Researcher: The target is an RNA polymerase sigma factor of the Sigma-70 family, from Spirosomataceae.

Target sequence: MFEVIKDIEIWESFRNGDEDAYSILYREHVGAMYRYGMSLSSLSEYFVFDCIHDVFTEIWAKRATITTPTNIRSYLLKALKNRMQNQILRRESKFLPIKDGEFDELWEDSVSDEMAFFNNYGFSKEELVNKLIAQLPPRQQEALRLRFVEELEYSEVANVMSINRQSAQNLVVRAVEKLRKTFPSLNL

Starting minibinder: MLESFLEAARSFSLETKRLFVAIFERFLKNGAFSSEGLKKAFEEALKVLKEEIEKGEEEERRR

Predicted starting complex, target first:
């Protein structure tokens, strides 16, 4: 309830140059960004943190011109995904021509427990969910994580994944159906 | 690395630099990193931030 109002107020203070608000944004969102970033890539946690800090450096530099997003969490997750994809493209272009689908192969569904402590979901619960999700096709995994771990509405899941809302919903439905078939006693 | 973040951080107030020191120290204390390379990168970032704080504290004392 008041947490949503506080998030918007913190964002507006950050836009006006409040450095304490910027620090609060970092603390409140870095855990989710790391968790999501590690789920997108088999690249090192070093790479993921570097991208996270690039996102925060960019939003600080452009703070006066960034409009207030409808959902701050989804905005930051999308910014991270875009940054990671951009950096992967630069690395790939130095060595080989880029083929369609290679970026999907660079994203492995991996479980990372290093940053689990930064989120309200708790370490052991998130670890179990990550292991169950690891058995899904990559796009289903991403949609499921965004919907249930990050608690985004379908419109925001769609925004982060750059797909339409119905596609995001279909991915989540398929993911849930597969998990229920694999673990019939699991109540998702 | 953290290089771009640290460059931007040079313009932060002493109080904000101290907040990021506390955040990074908390990361290292909790053992959040599995990689020695990432741990060392955060330790180096801490060193840079602490040096900037010391310089700023000296400037404040001279005024």
């Amino acid at each position: 309830m008041f947490e949503v109002i506080k998030d918007i107020e913190i964002w507006e203070s950050f836009r006006n140059g409040d450095e304490d608000a910027y620090s609060i944004l970092y603390r409140e969102h870095v855990g989710a960004m790391y968790r999501y970033g590690m789920s997108l890539s088999s690249l090192s946690e070093y790479f993921v943190f570097d991208c996270i800090h690039d996102v925060f450096t960019e939003i600080w530099a452009k703070r006066a011109t960034i409009t207030t997003p409808t959902n701050i969490r989804s905005y930051l997750l999308k910014a991270l995904k875009n940054r990671m994809q951009n950096q992967i493209l630069r690395r790939e272009s130095k060595f080989l021509p880029i083929k369609d689908g290679e970026f999907d192969e660079l994203w492995e569904d991996s479980v990372s427990d290093e940053m689990a402590f930064f989120n309200n979901y708790g370490f052991s619960k998130e670890e179990l969910v990550n292991k169950l999700i690891a058995q899904l096709p990559p796009r289903q995994q991403e949609a499921l994580r965004l919907r249930f771990v990050e608690e985004l509405e379908y419109s925001e899941v769609a925004n982060v994944m750059s797909i339409n809302r119905q596609s995001a919903q279909n991915l989540v439905v398929r993911a849930v159906e597969k998990l229920r078939k694999t673990f019939p006693s699991l109540n998702l | 690395m953290l290089e771009s973040f640290l460059e931007a951080a040079r313009s932060f107030s002493l109080e904000t630099k101290r907040l990021f020191v506390a955040i990074f120290e908390r990361f290292l204390k909790n053992g959040a990193f599995s990689s020695e390379g990432l741990k060392k990168a955060f330790e180096e970032a801490l060193k840079v931030l602490k040096e900037e704080i010391e310089k700023g504290e000296e400037e404040e004392r001279r005024r």

Modeller: All structures and outcomes here are computed predictions, and none has been tested by experiment.

Researcher: What does Met1Gln + Leu38Tyr do to the starting binder?

Modeller: It is predicted to diminish binding, so the start remains the baseline. Neither version is placed reliably on the target, so contacts cannot explain the difference.

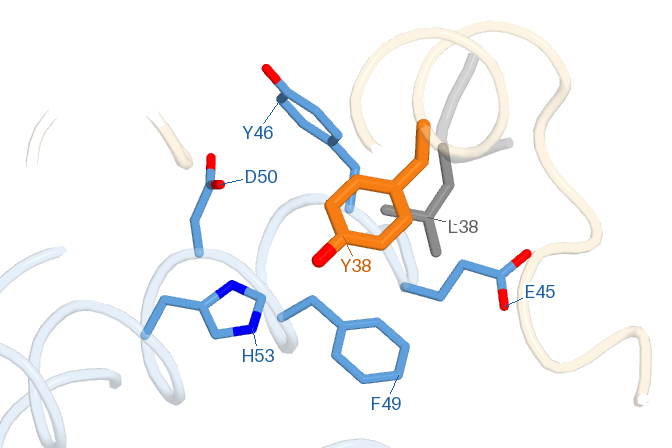
Binder Leu38Tyr, with the old side chain gray, the new one orange, and target residues including Glu45, Tyr46 and Phe49 blue. Dashes in these pictures mark polar contacts in a single prediction; the text goes by what most predictions agree on, which may be fewer bonds.

Researcher: What about Phe12His + Phe20Lys + Phe27Tyr?

Modeller: That is a poorer predicted binder. All three positions become more polar, but without a dependable binding mode the cause is unclear.

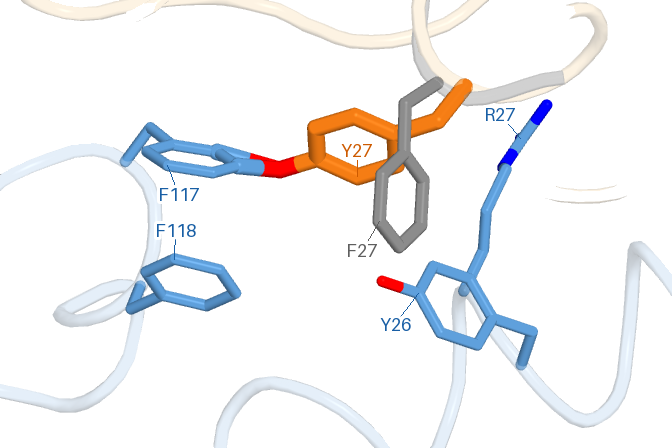
Binder Phe27Tyr with target Tyr26, Arg27, Phe117 and Phe118, the old binder superimposed on the new pose.

Researcher: And Phe12Tyr + Phe24Leu?

Modeller: This pair is also predicted to diminish binding. It adds a hydroxyl at one position and removes a ring at the other, with the interface still uncertain.

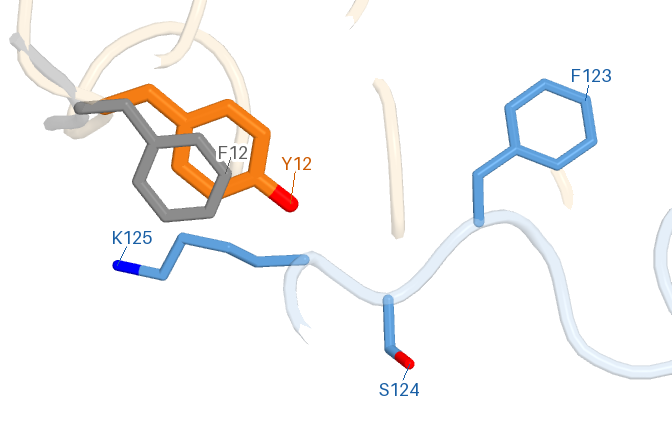
Binder Phe12Tyr with target Phe123, Ser124 and Lys125, the old binder superimposed on the new pose.

Researcher: How does Phe20Tyr fare alone?

Modeller: It gives a poorer predicted binder, and the baseline stays. Only a hydroxyl is added, but there are no trustworthy contacts to show why it matters.

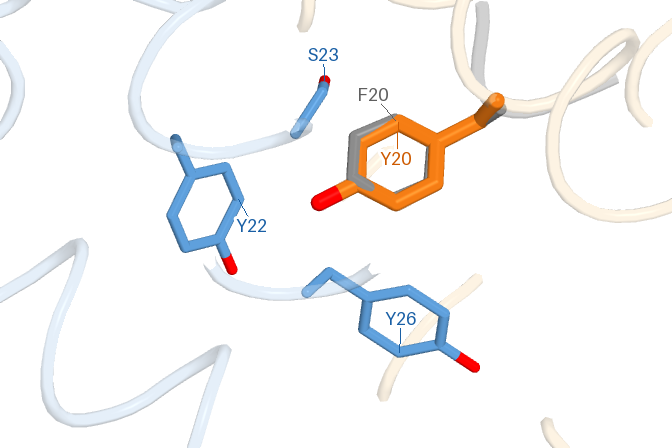
Binder Phe20Tyr with target Tyr22, Ser23 and Tyr26.

Researcher: What happens with Ala8Val + Ser34Lys + Gly37Glu?

Modeller: These are predicted to boost binding greatly, and they become the baseline. The binder now has a defined position: its Val8 rests against target Trp60, its Lys34 makes a backbone hydrogen bond with target Glu45, and its Glu37 lies against target Tyr46. Valine offers more nonpolar surface than alanine, and replacing glycine may steady the third helix, but the round doesn't separate these contributions.

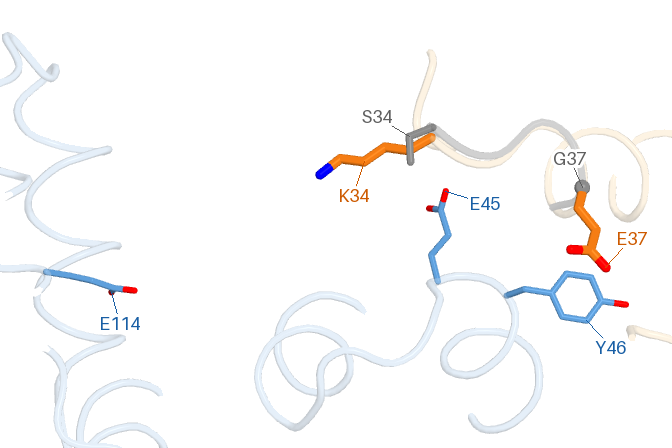
Binder Ser34Lys + Gly37Glu with target Glu45, Tyr46 and Glu114.

Researcher: On that baseline, what does Phe24Leu do?

Modeller: It makes a far poorer predicted binder and is dropped. Phe24, in the binder's second helix, sits against target Tyr26; with leucine, the whole placement becomes uncertain. That suggests this spot needs the reach or flat face of an aromatic ring, beyond simple hydrophobicity.

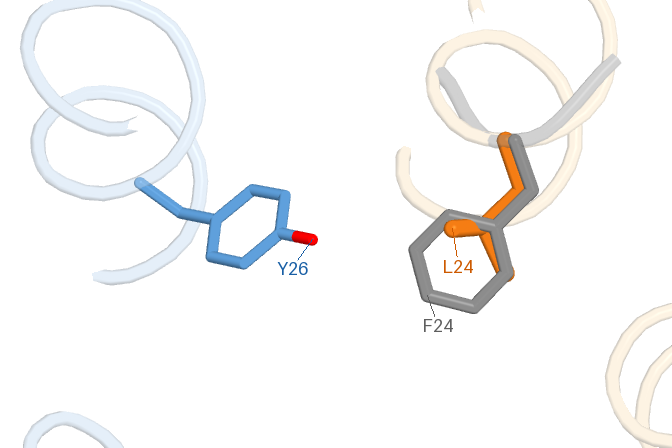
Binder Phe24Leu with target Tyr26, the variant overlaid on the earlier pose.

Researcher: How about Leu19Lys + Phe33Pro?

Modeller: The result is a better predicted binder, so both carry forward. In the second helix, Leu19 only grazes target Asp20 and Ser23, whereas the positive lysine forms a salt bridge with Asp20. In the binder's loop, Phe33 gives up its contact with target Phe49, and proline just brushes target Glu45. Binder Phe5 also gains contacts with target Tyr26 and Phe56. Charge pairing, a stiffer loop or both could be responsible.

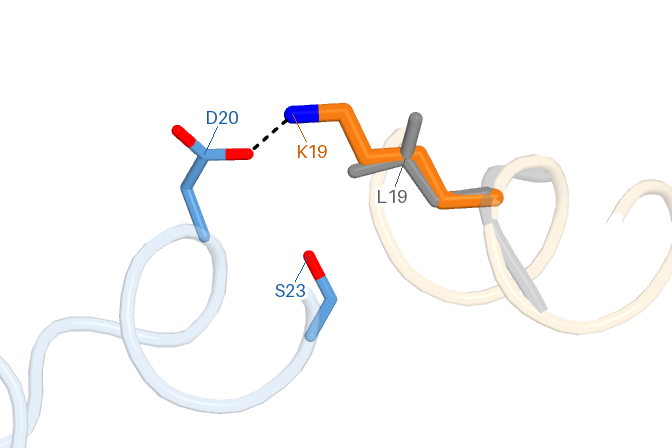
Binder Leu19Lys with target Asp20 and Ser23.

Researcher: What comes of Phe12Met + Ile23Val + Phe27Asp?

Modeller: They are predicted to diminish binding and are not kept. Met12 preserves the binder's contacts with target Glu19, Tyr22 and Trp60, and Val23 those with target Tyr26 and Arg27. But where Phe27 covers target Tyr26 and Val30, aspartate scarcely reaches Val30. A short, charged side chain probably suits that nonpolar patch badly, and binder Ala32's new backbone hydrogen bond with target Tyr34 doesn't rescue the variant.

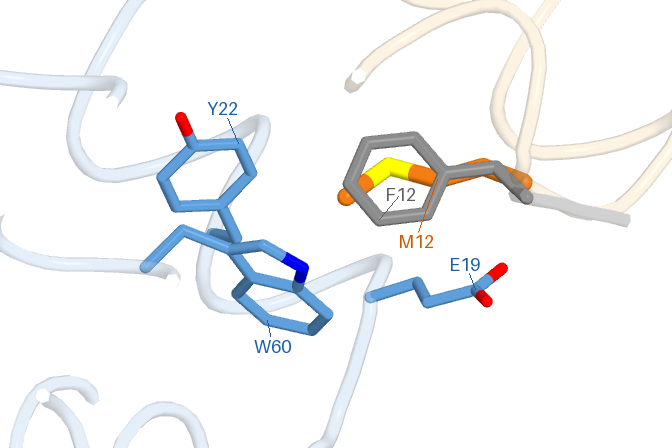
Binder Phe12Met with target Glu19, Tyr22 and Trp60.

Researcher: And Met1Phe + Ser35Ala?

Modeller: That is a much poorer predicted binder, with no reliable placement. In the baseline, Met1 lies against target Tyr46, Phe49 and Asp50, while loop residue Ser35 hydrogen bonds to target Glu45 through both backbone and side chain. Losing the serine hydroxyl could be costly, as could exchanging flexible methionine for a rigid ring.

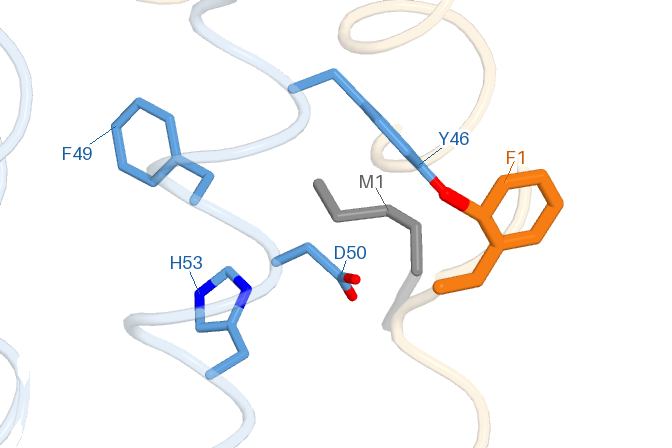
Binder Met1Phe with target Tyr46, Phe49, Asp50 and His53.

Researcher: What does Leu2Gly do?

Modeller: It is predicted to boost binding and joins the baseline. Leucine's contact with target His53 gives way to a backbone hydrogen bond with target Asp50. Glycine's small size and flexibility may let the binder's N-terminal backbone settle closer to the target.

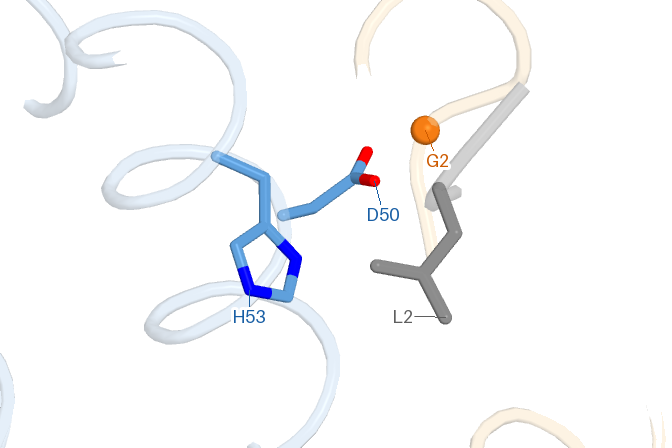
Binder Leu2Gly with target Asp50 and His53.

Researcher: How does Phe12Lys + Glu37Phe turn out?

Modeller: The pair is predicted to diminish binding sharply. Baseline Phe12 nestles among target Glu19, Tyr22 and Trp60, and binder Glu37 meets target Tyr46, but the variant has no clear binding mode. Lysine may be a poor partner for those rings despite the nearby glutamate, though the bulky Phe37 could also be responsible.

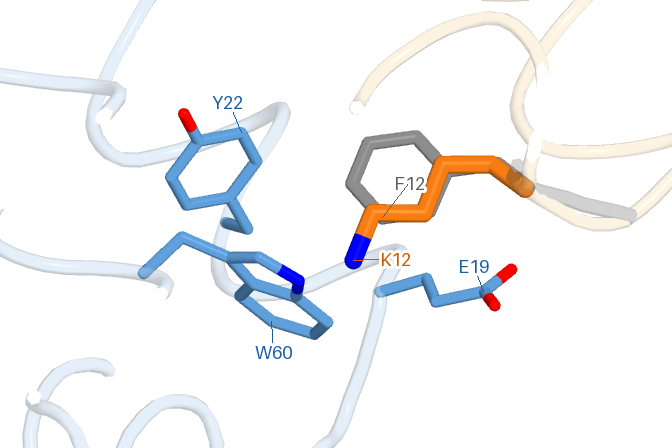
Binder Phe12Lys with target Glu19, Tyr22 and Trp60, the variant overlaid on the earlier pose.

Researcher: What about Phe5Lys + Phe12Met + Lys19Asp?

Modeller: It is a far poorer predicted binder, and its position is uncertain. Phe5, in the first helix, contacts target Tyr22, Tyr26, His53 and Phe56, a cluster that lysine probably fills badly. Binder Asp19 would also replace the salt bridge to target Asp20 with like charges. Met12 seems less suspect, since it retains its contacts in an earlier round.

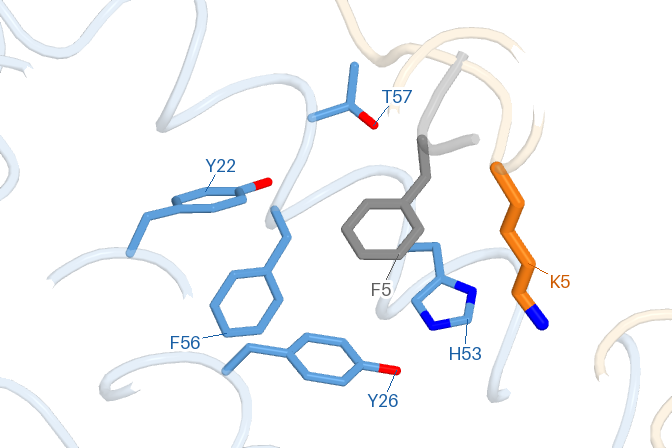
Binder Phe5Lys with target Tyr22, Tyr26, His53, Phe56 and Thr57, the variant overlaid on the earlier pose.

Researcher: And Thr16Asn + Lys34Thr?

Modeller: These are predicted to diminish binding greatly, so the baseline holds. Binder Thr16 touches and hydrogen bonds to target Glu19, while binder Lys34 lies against target Glu45 and makes a backbone hydrogen bond with it. The variant cannot be placed with confidence. Asparagine may miss threonine's bonding geometry, or the branched Thr34 may reshape the loop.

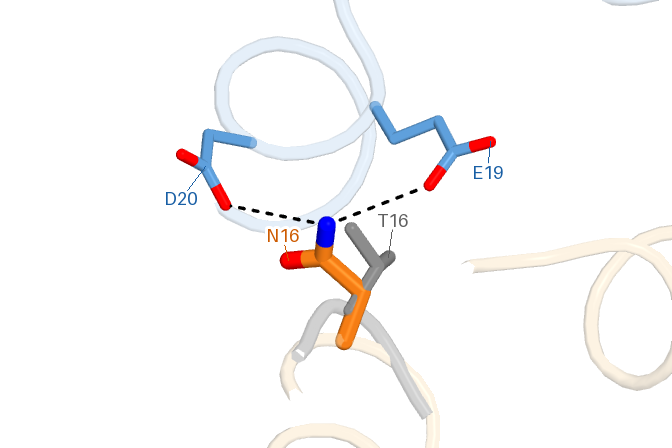
Binder Thr16Asn with target Glu19 and Asp20.

Researcher: What is the effect of Phe27Met + Leu38Val?

Modeller: They give a better predicted binder, which becomes the baseline. Phe27 contacts target Tyr26 and Val30, whereas Met27 contacts Val30 and Phe49. In the third helix, the smaller Val38 keeps leucine's target partners, Glu45, Tyr46 and Phe49. Both new side chains remain nonpolar and may fit together better around Phe49, though neither can be credited alone.

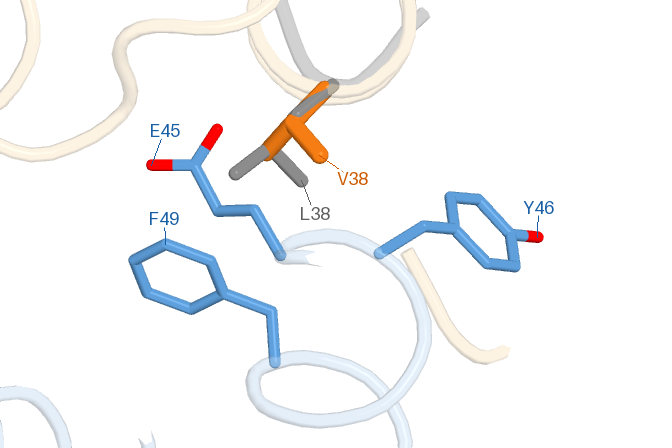
Binder Leu38Val with target Glu45, Tyr46 and Phe49.

Researcher: How does Phe5Leu compare?

Modeller: Predicted binding is about unchanged, and the baseline keeps Phe5. Leucine still meets target Tyr22, Tyr26 and His53, but loses the Phe56 contact and a backbone hydrogen bond with Thr57. Gains elsewhere may compensate: binder Ser4 hydrogen bonds to target Thr57, and binder Met1 adds packing and a backbone hydrogen bond with target Tyr46.

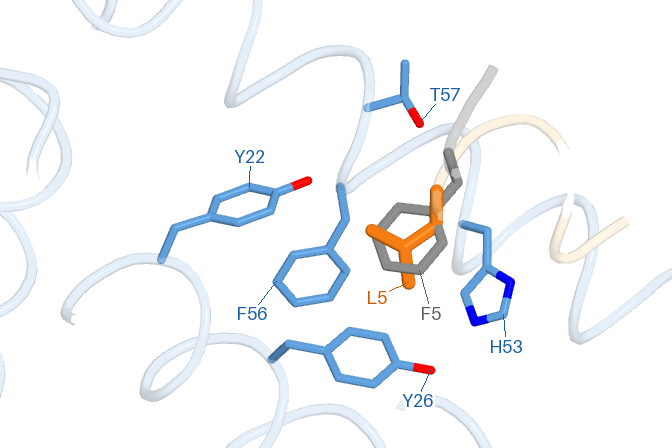
Binder Phe5Leu with target Tyr22, Tyr26, His53, Phe56 and Thr57.

Researcher: And Phe5Tyr + Ala32Arg?

Modeller: That pair is predicted to diminish binding and is dropped. Tyr5 keeps phenylalanine's contacts, while Arg32 leans on target Tyr34 without the backbone hydrogen bond that Ala32 makes there. The cost may come from that lost bond or from putting a hydroxyl into the aromatic cluster.

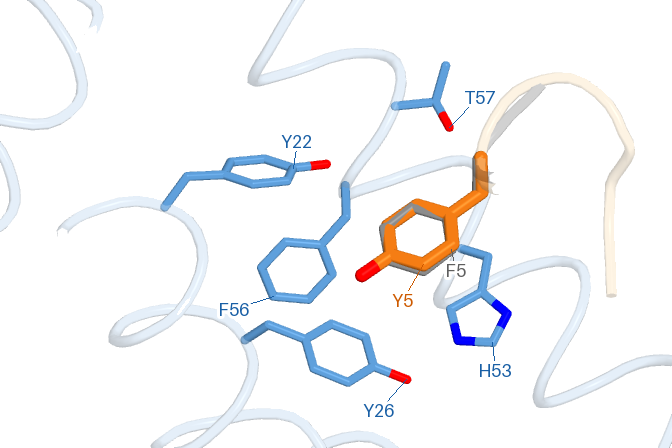
Binder Phe5Tyr with target Tyr22, Tyr26, His53, Phe56 and Thr57.

Researcher: Which design is best overall?

Modeller: The one carrying Leu2Gly + Ala8Val + Leu19Lys + Phe27Met + Phe33Pro + Ser34Lys + Gly37Glu + Leu38Val. It is a far better predicted binder than the start, with a confidently modelled interface.

Its sequence: MGESFLEVARSFSLETKRKFVAIFERMLKNGAPKSEEVKKAFEEALKVLKEEIEKGEEEERRR

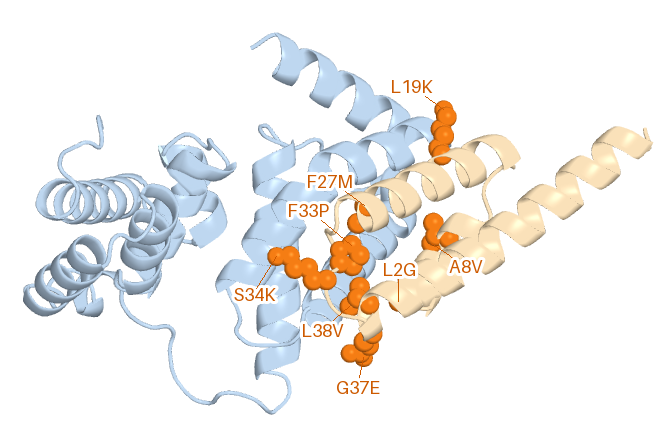
The whole final complex, with the target pale blue, the binder pale orange, and side chains that differ from the start as orange spheres.

Researcher: What does this target want from a binder?

Modeller: The predictions favor nonpolar side chains over its aromatic-rich helical surface. Binder Phe5, Val8, Phe12, Phe20, Ile23 and Phe24 cover the area around target Tyr22, Tyr26 and Trp60. Leucine is tolerated at binder position 5, but position 24 appears to need its ring. Binder Met27, Val38 and Phe42 gather around target Phe49, and glycine is favored over leucine at binder position 2.

Around that core, they favor matched polar partners: binder Lys19 for target Asp20, the hydroxyls of binder Ser13 and Thr16 for target Glu19, and binder Ser35 for target Glu45. The binder loop from 32 to 35 also makes backbone hydrogen bonds with target Tyr34 and Glu45.

They argue against charges at binder positions 5, 12 and 27, an acid at 19, and replacing Thr16 or Ser35, although each of these cautions comes from substitutions made in combination.